# Substitutions in a helical minibinder against Campylobacter iguaniorum MlaB

A binder lying across a β-sheet must cover exposed hydrophobic side chains while accommodating the charged and polar groups among them. This site posed that problem: leucine and phenylalanine shared its strands with serine, asparagine, lysine, glutamate and arginine, and an adjoining loop carried both a leucine and an aspartate. The target was MlaB of Campylobacter iguaniorum, annotated as a possible component of the lipid asymmetry ABC transporter MlaABCDEF.

Target sequence: MRYLSLLVMAFLMSGCIAKDAPNMRYYELNALLSSQPRCDRSANVEVYVEPIKSLDTFQTRGIIYKQDNQISYLDNSKFIAYPSVMIYKSLISYLDFNCKFKPVLSKNDAKVVLKISLLNLYANKNSANLELFVSVIQNDKTIANKLFRIKKDMIKFSDEDIALAMNQAMNEFFKELHELLKELA

Starting 63-residue binder: DVEIEKAIEELTTAALQAILFDDAPDDTGAEYERRLEAMLEETGSPDVAHYLELFRAVRAEQQ

Computed backbone of the complex, before any changes:
């Protein structure tokens, strides 16, 4: 009876330690904006970006590392928010800063609608890998579909280099998406 | 070569659009999966193998 109570107390106290590690580091994905956007005094095309969908695997603040056939998370590093949320906010900032397109808050105000799905975001030993599927809609018709597959090689394998490479991959996606939209406009 | 790569891109993007954004019924998704499998067998393309893996992952979440 008394030994059972001591075991239960010890077990309960062990459960209280299951929070984030004391040396946890948090990383953000954000737009890398130039000091001077390259644009003319052209009319801005209104763009509505739907909230980015993602597969359930990527509905996490965990930073995914793949080795062989195993999926794991970095032990002492997390994102500060879900990748789809960070990519969405960063894309809005990127489009707003680059003067060809104007993000709008409603589909009804837009000339172009973007539907985006996050399909993959992971590191392996050599690279960060990002995959997004984008549909571009104009006049209620799909005018383009593209699977973006972006790979950024890492100088060395560390949590900081992984986070940097993932951010570089996201910003390369913004550049490629922006060029696609310019081609279509 | 260029014509084959274009066919791969067209099939892959149509398949992904159908299940991600058009809410295609399961029998449509199954048909796209069979077409991707046939293209993999015909071409042996590592890119098609990867696209098929992605497509299967998307379909599995829509159960």
């Amino acid at each position: 009876m008394r030994y059972l109570s001591l075991l239960v107390m010890a077990f309960l106290m062990s459960g209280c330690i299951a929070k984030d590690a004391p040396n946890m580091r948090y990383y953000e994905l954000n737009a890398l904006l130039s000091s001077q956007p390259r644009c003319d005094r052209s009319a801005n095309v209104e763009v509505y970006v739907e909230p980015i969908k993602s597969l359930d695997t990527f509905q996490t603040r965990g930073i995914i590392y793949k080795q062989d056939n195993q999926i794991s998370y970095l032990d002492n590093s997390k994102f500060i928010a879900y990748p789809s949320v960070m990519i969405y906010k960063s894309l809005i900032s990127y489009l707003d800063f680059n003067c060809k397109f104007k993000p709008v808050l409603s589909k009804n105000d837009a000339k172009v609608v973007l539907k985006i799905s996050l399909l993959n975001l992971y590191a392996n030993k050599n690279s960060a890998n990002l995959e997004l599927f984008v549909s571009v809609i104009q006049n209620d018709k799909t005018i383009a579909n593209k699977l973006f597959r972006i790979k950024k090689d890492m100088i060395k394998f560390s949590d900081e280099d992984i986070a940097l490479a993932m951010n570089q991959a996201m910003n390369e996606f913004f550049k490629e998406l922006h060029e696609l939209l310019k081609e279509l406009a | 070569d260029v014509e084959i790569e274009k066919a791969i891109e067209e099939l892959t993007t149509a398949a992904l659009q159908a299940i991600l954004f058009d809410d295609a019924p399961d029998d449509t998704g199954a048909e796209y999966e069979r077409r991707l499998e046939a293209m993999l067998e015909e071409t042996g393309s590592p890119d098609v193998a990867h696209y098929l893996e992605l497509f299967r992952a998307v379909r599995a979440e829509q159960q």

All structures and effects on binding described here were computed, not measured.

Initially, binder helix 1 placed T13, L16, Q17, L20 and F21 around target F133. Helix 3 ran from target R149 and E131, past L147 and L119, to the loop residues L55 and D56. Each design was made from, and compared with, the best design up to that point, called the parent sequence. Substituted positions always refer to the binder.

## 1. Positions 12, 47 and 50

The first design combined T to S at position 12, D to Y at position 47 and H to Y at position 50. T12 had grazed target L147, D47 had formed a salt bridge with target R149, and H50 had hydrogen-bonded to target E131 while lying against R149. Relative to the parent sequence, the substitutions greatly weakened the predicted association. No reliable binding mode emerged, possibly because two polar interactions were disturbed together.

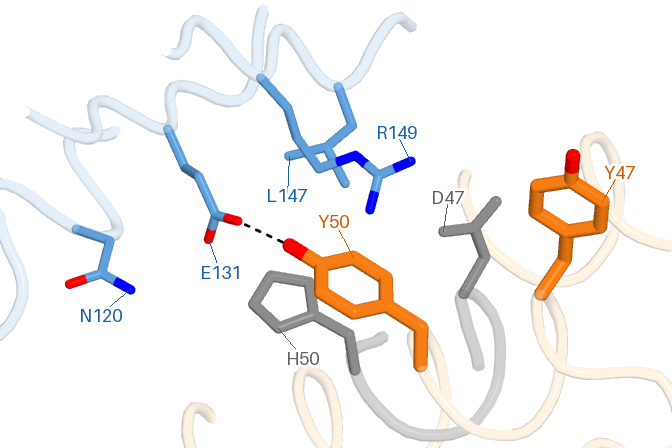
H to Y at position 50 and D to Y at position 47, with old side chains gray, new ones orange, and target N120, E131, L147 and R149 blue. Throughout, dashed lines are the polar contacts of just the one model drawn; the text goes by what most predictions agree on, which may be fewer bonds.

## 2. Position 50

H to S at position 50 changed only the histidine that met target E131 and R149. It was a large loss for predicted binding, and the binder could not be placed with confidence. Serine was probably too short to replace either the hydrogen bond or the ring's packing.

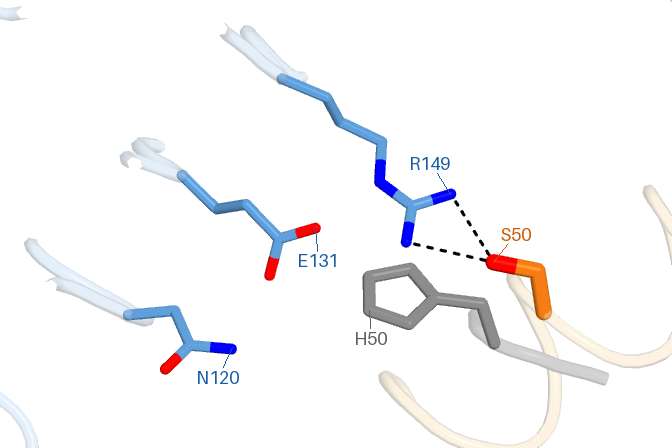
H to S at position 50, beside target N120, E131 and R149.

## 3. Position 51

Y to H at position 51 replaced a ring that had rested on target L147 and R149. The computed result was an improvement, and the substitution was carried forward. H51 contacted L147 but no longer R149. The smaller ring may have fitted more easily, although the contacts alone did not explain the gain.

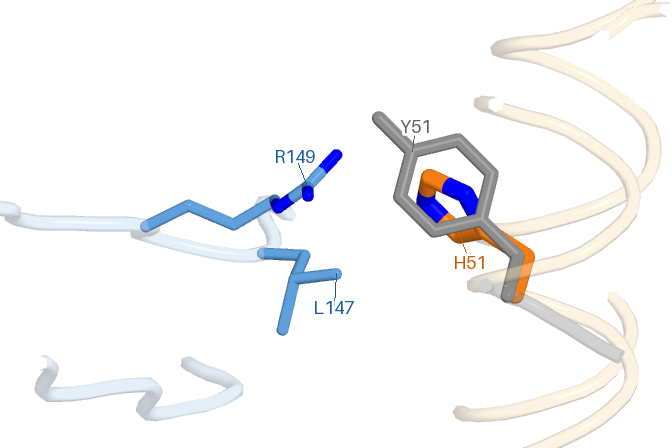
Y to H at position 51, beside target L147 and R149.

## 4. Positions 20, 51 and 54

This design joined L to Q at position 20, H to W at position 51 and L to F at position 54. L20 had covered target S117, L119 and F133, H51 had met target L147, and L54 had spanned L119 and L147. Predicted binding went down sharply, leaving no dependable model of the complex. Added polarity on the hydrophobic patch or crowding by larger rings could have been responsible.

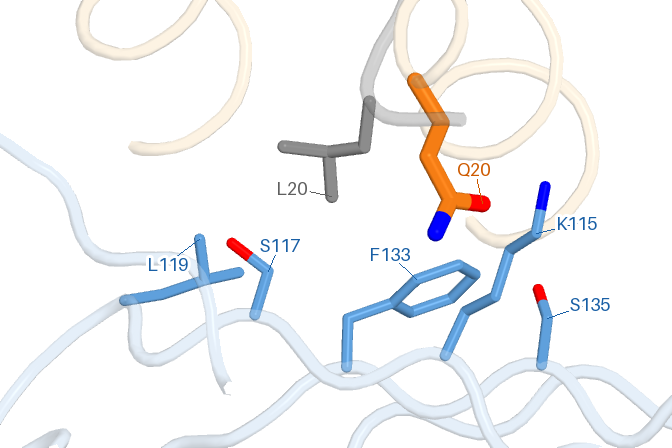
L to Q at position 20, overlaid on the earlier pose near target S117, L119 and F133.

## 5. Position 47

D to E at position 47 lengthened the side chain paired with target R149. Relative to the parent sequence, it weakened the modelled association. The salt bridge survived, but helix 1 contacts changed: binder L20 lost target S117 and L119, binder L16 gained target L119 and L147, and binder Q17 switched a hydrogen bond from target T142 to S135. In this background, the longer acid may have shifted the binder unfavorably.

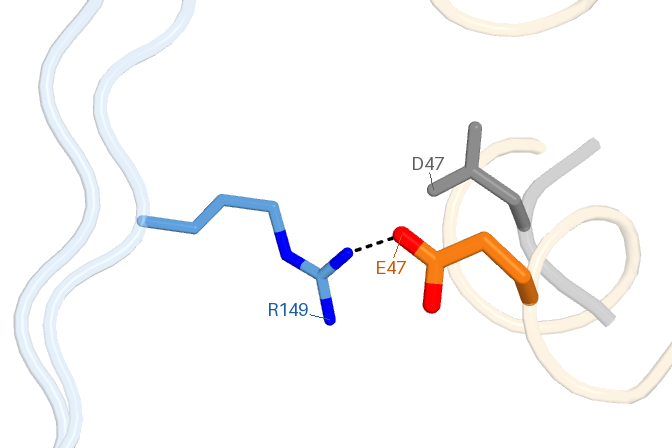
D to E at position 47, beside target R149.

## 6. Positions 16, 20 and 54

L to A at positions 16 and 20 accompanied L to N at position 54. Between them, these leucines had covered target S117, L119, F133 and L147. The combination was a large loss for predicted binding. No convincing complex was found, probably because so much nonpolar surface had been removed at once.

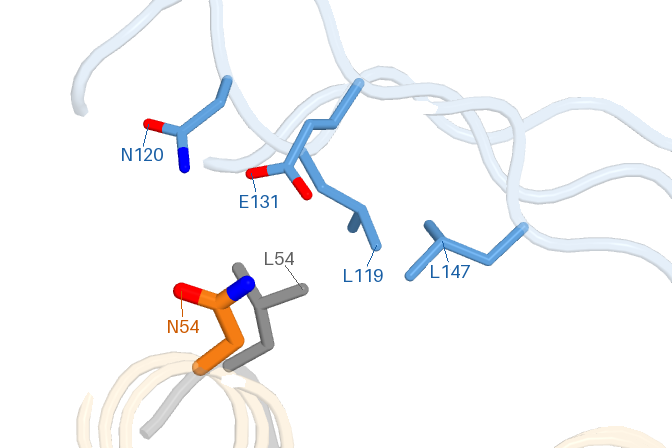
L to N at position 54, overlaid on the earlier pose near target L119, N120, E131 and L147.

## 7. Positions 16 and 51

L to E at position 16 and H to L at position 51 altered the residues touching target F133 and L147, respectively. The computed result was a major setback, and the binder's placement became uncertain. Burying a carboxylate beside F133 was a plausible cause, though the two substitutions were not separated.

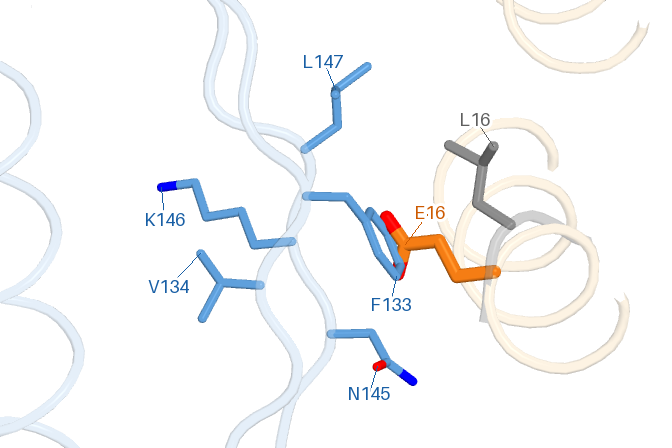
L to E at position 16, overlaid on the earlier pose near target F133, N145 and L147.

## 8. Position 58

V to R at position 58 replaced a side chain lying against target L55. Predicted binding fell steeply, with no well-defined complex. A long, charged arginine presumably fitted poorly beside this loop leucine.

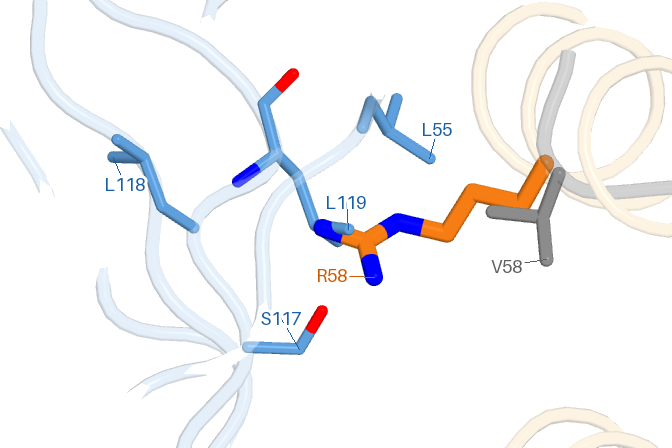
V to R at position 58, overlaid on the earlier pose near target L55, S117 and L119.

## 9. Positions 21 and 54

F to V at position 21 was paired with L to R at position 54. F21 had stretched over target K115, I116, S117, F133 and S135, and L54 over target L119 and L147. Relative to the parent sequence, the pair weakened the predicted association.

V21 only skimmed the sheet, and binder T13 and Q17 lost contact with target F133, although binder L16 gained target L119 and L147. R54 retained both leucine contacts and formed a salt bridge with target E131, but approached the like-charged R149. The new interactions apparently did not offset lost aromatic packing, charge repulsion or both.

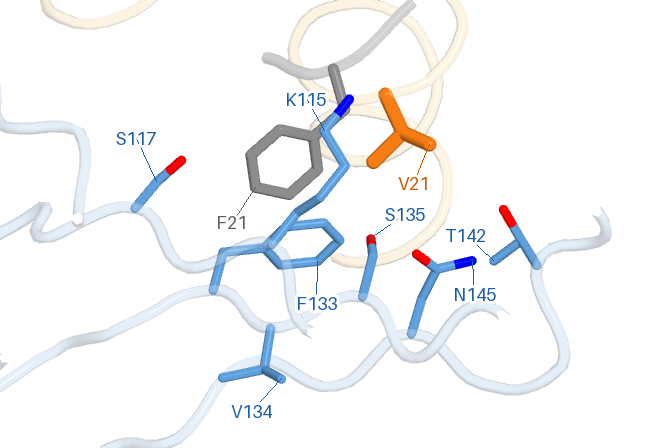
F to V at position 21, beside target K115, S117, F133 and S135.

## 10. Positions 19 and 47

I to V at position 19 was combined with D to E at position 47. I19 had made no persistent target contact, whereas D47 had paired with target R149. The combination was a gain for predicted binding and became the parent sequence.

Neither new residue contacted the target consistently, so the salt bridge appeared dispensable here. Because E47 alone had been unfavorable in design 5, V19 evidently made the difference, perhaps by adjusting packing within the binder.

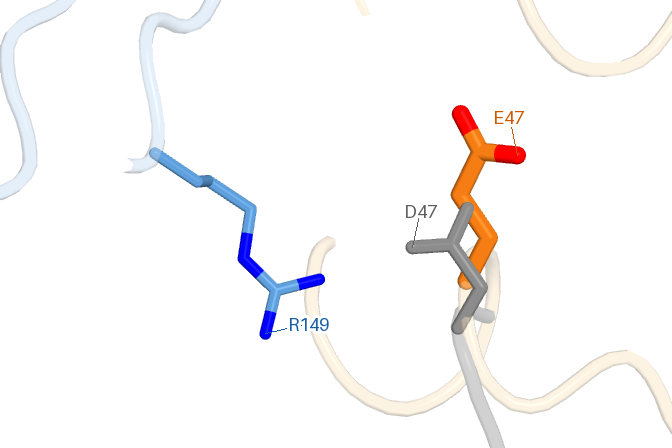
D to E at position 47, shown with target R149.

## 11. Position 58

V to A at position 58 trimmed a valine that by then only brushed target L55 and L119. The computed result was essentially neutral, and the parent sequence was retained. A58 still touched L55 lightly, suggesting that the valine's additional bulk had contributed little.

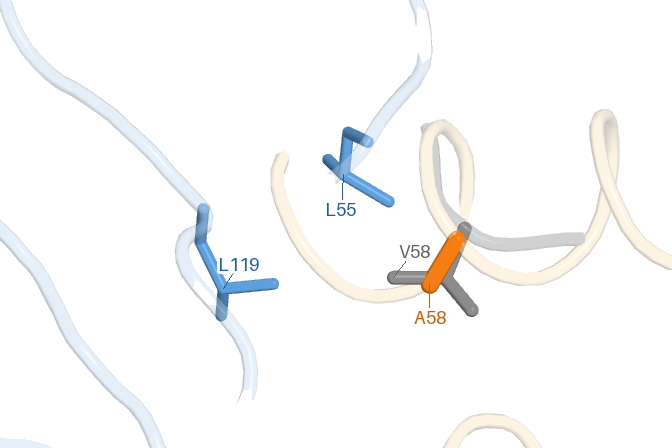
V to A at position 58, beside target L55 and L119.

## 12. Positions 17 and 29

Q to A at position 17 came with G to L at position 29. Q17 had lain against target F133 and hydrogen-bonded to T142 and N145, while G29, in helix 2, had no lasting target contact. Predicted binding went up, and both substitutions were kept.

A17 retained only F133, L29 stayed off the interface, and binder L20 lost a backbone hydrogen bond to target K53. The contacts therefore did not explain the gain. Both substitutions generally favor helix formation, so either may have steadied the binder.

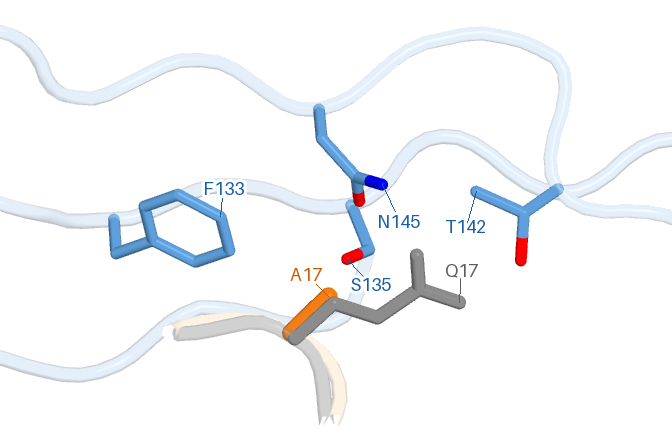
Q to A at position 17, beside target F133, S135, T142 and N145.

## 13. Positions 1 and 9

D to S at position 1 and E to N at position 9 removed two acidic side chains, neither in regular contact with the target. Relative to the parent sequence, they did not appreciably alter the predicted association and were not adopted. The new residues also remained outside the interface, which probably accounted for the result.

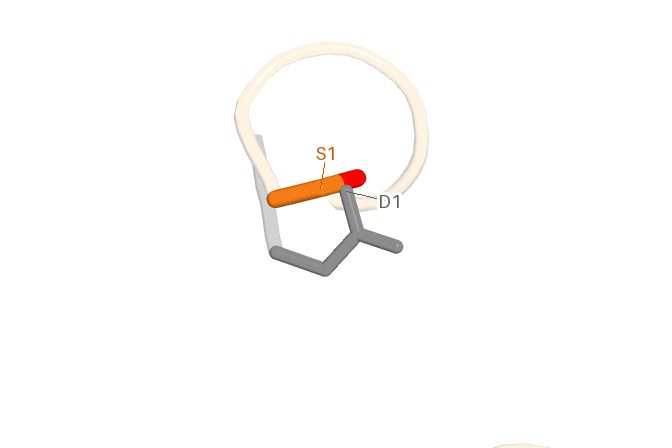
D to S at position 1, with no target residue near enough to draw.

## 14. Positions 9, 57 and 58

This design comprised E to N at position 9, A to I at position 57 and V to A at position 58. Of the old residues, only V58 had steadily engaged the target, at L55. The set was a gain for modelled binding and was carried forward.

I57 and A58 each grazed target L55, while N9 had no stable partner. Since N9 and A58 had appeared in neutral designs, I57 was a plausible contributor, but it was not tested alone.

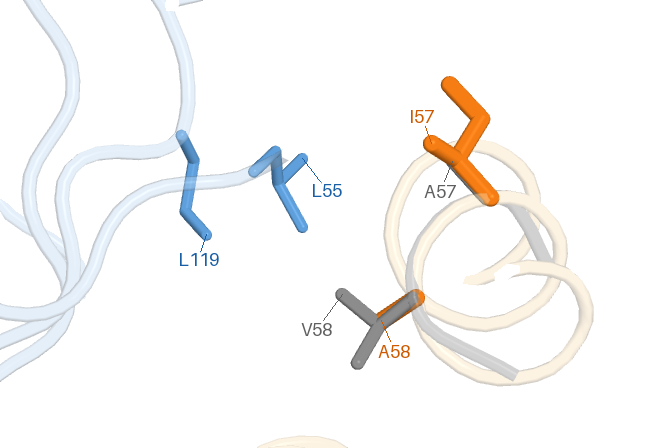
V to A at position 58 and A to I at position 57, beside target L55 and L119.

## 15. Positions 20, 50 and 51

The substitutions were L to W at position 20, H to Y at position 50 and H to E at position 51. L20 had contacted target S117, L119 and F133, and the histidines had engaged target E131, R149 and L147. The computed result was a severe setback, without a trustworthy bound orientation. Tryptophan's bulk, a disrupted hydrogen bond to E131 or a charge beside L147 could each have contributed.

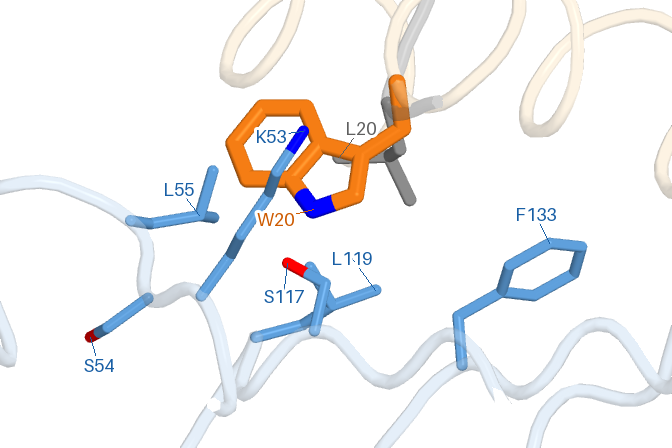
L to W at position 20, overlaid on the earlier pose near target L55, S117, L119 and F133.

## 16. Positions 13, 24 and 61

T to S at position 13, A to G at position 24 and E to Q at position 61 were made together. T13 had touched target F133 and N145, and the loop residue A24 had no regular partner. E61 had lain against target L55 and D56, hydrogen-bonding to the D56 backbone despite their like charges. Predicted binding went down.

Q61 preserved those contacts without the repulsion, but S13 lost F133. That loss, or greater loop flexibility from glycine, may have outweighed any electrostatic relief.

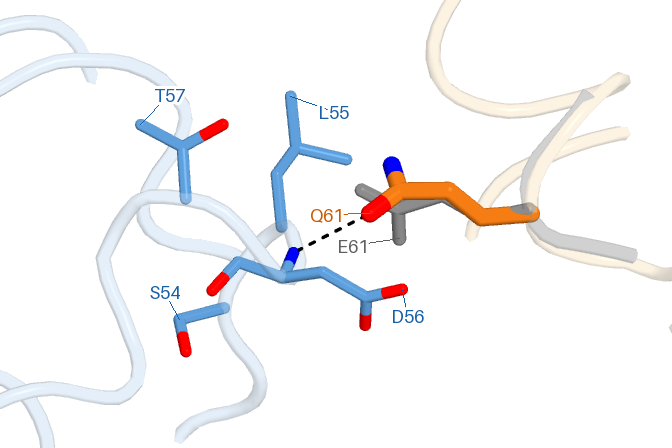
E to Q at position 61, beside target S54, L55, D56 and T57.

## 17. Positions 17 and 58

A to R at position 17 and A to L at position 58 enlarged alanines that had, respectively, contacted target F133 and brushed target L55. Relative to the parent sequence, they greatly weakened the predicted association.

R17 nevertheless added contacts with target T142 and N145, including a hydrogen bond to T142. L58 settled against target L55 and L119, and binder I57 against L55. These contacts did not explain the decline, which might have reflected strain or the cost of desolvating arginine.

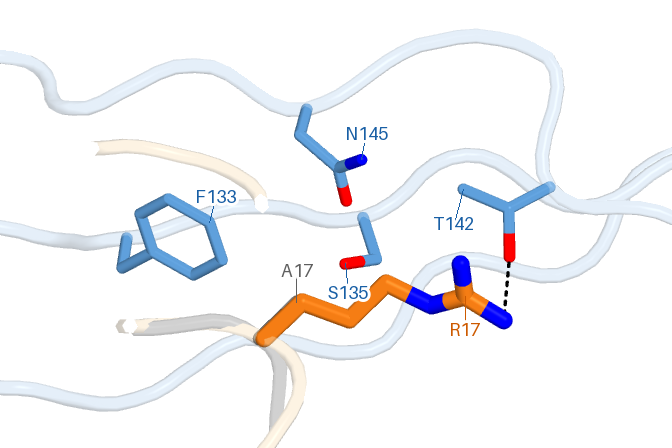
A to R at position 17, beside target F133, S135, T142 and N145.

## 18. Positions 13 and 20

T to I at position 13 was paired with L to H at position 20. Both old residues had touched target F133, with T13 also reaching target N145 and L20 reaching target S117 and L119. The pair was a large loss for predicted binding, and no credible bound arrangement emerged. A polar ring on the hydrophobic patch was a likely cause, although I13 could not be excluded.

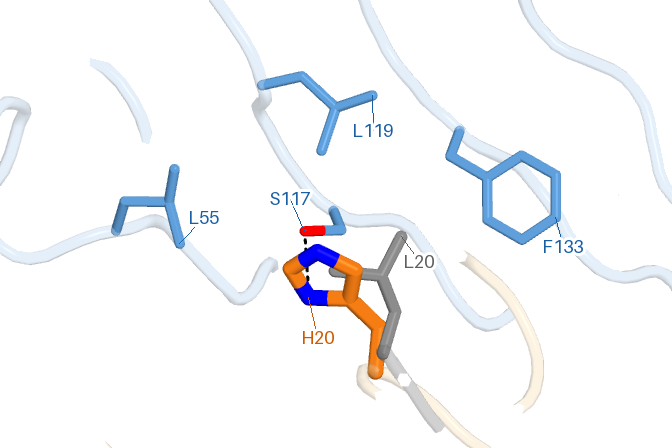
L to H at position 20, beside target L55, S117, L119 and F133.

## Final sequence and preferences of the site

Design 14 was the best overall, with a confidently modelled interface and far better predicted binding than the start. It carried E to N at position 9, Q to A at 17, I to V at 19, G to L at 29, D to E at 47, Y to H at 51, A to I at 57 and V to A at 58.

Final sequence: DVEIEKAINELTTAALAAVLFDDAPDDTLAEYERRLEAMLEETGSPEVAHHLELFRIARAEQQ

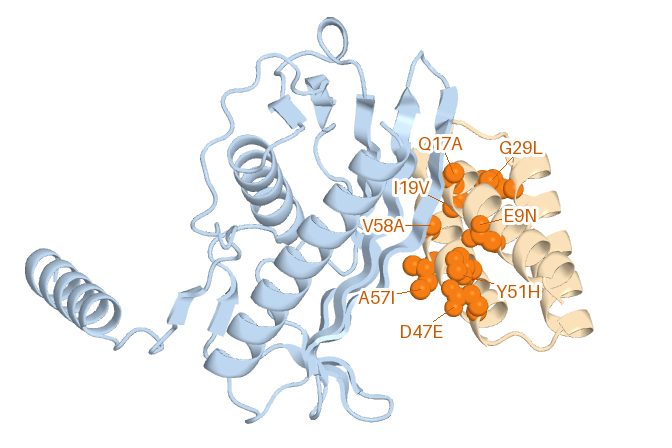
The final complex, with the target pale blue, the binder pale orange and side chains differing from the start as orange spheres.

The predictions favored hydrophobic coverage of target F133, L119 and L147 by binder L16, L20, F21 and L54, flanked by T13 and a small A17. Every design that changed one of those leucines or the phenylalanine fared worse, although each contained several substitutions. Histidine suited position 50, where it hydrogen-bonded to target E131, and was preferred to tyrosine at position 51, against target L147. At the target's L55 and D56 loop, the favored arrangement combined a backbone hydrogen bond from binder E61 with a small nonpolar residue at position 58, beside I57.

The predictions argued against serine at position 50 and arginine at position 58 and, less directly, against polar, truncated or oversized replacements for the central leucines. Additional contacts were an unreliable guide: the favored design had given up a salt bridge to target R149 and hydrogen bonds to target T142 and N145, while keeping its hydrophobic center and the H50 interaction intact.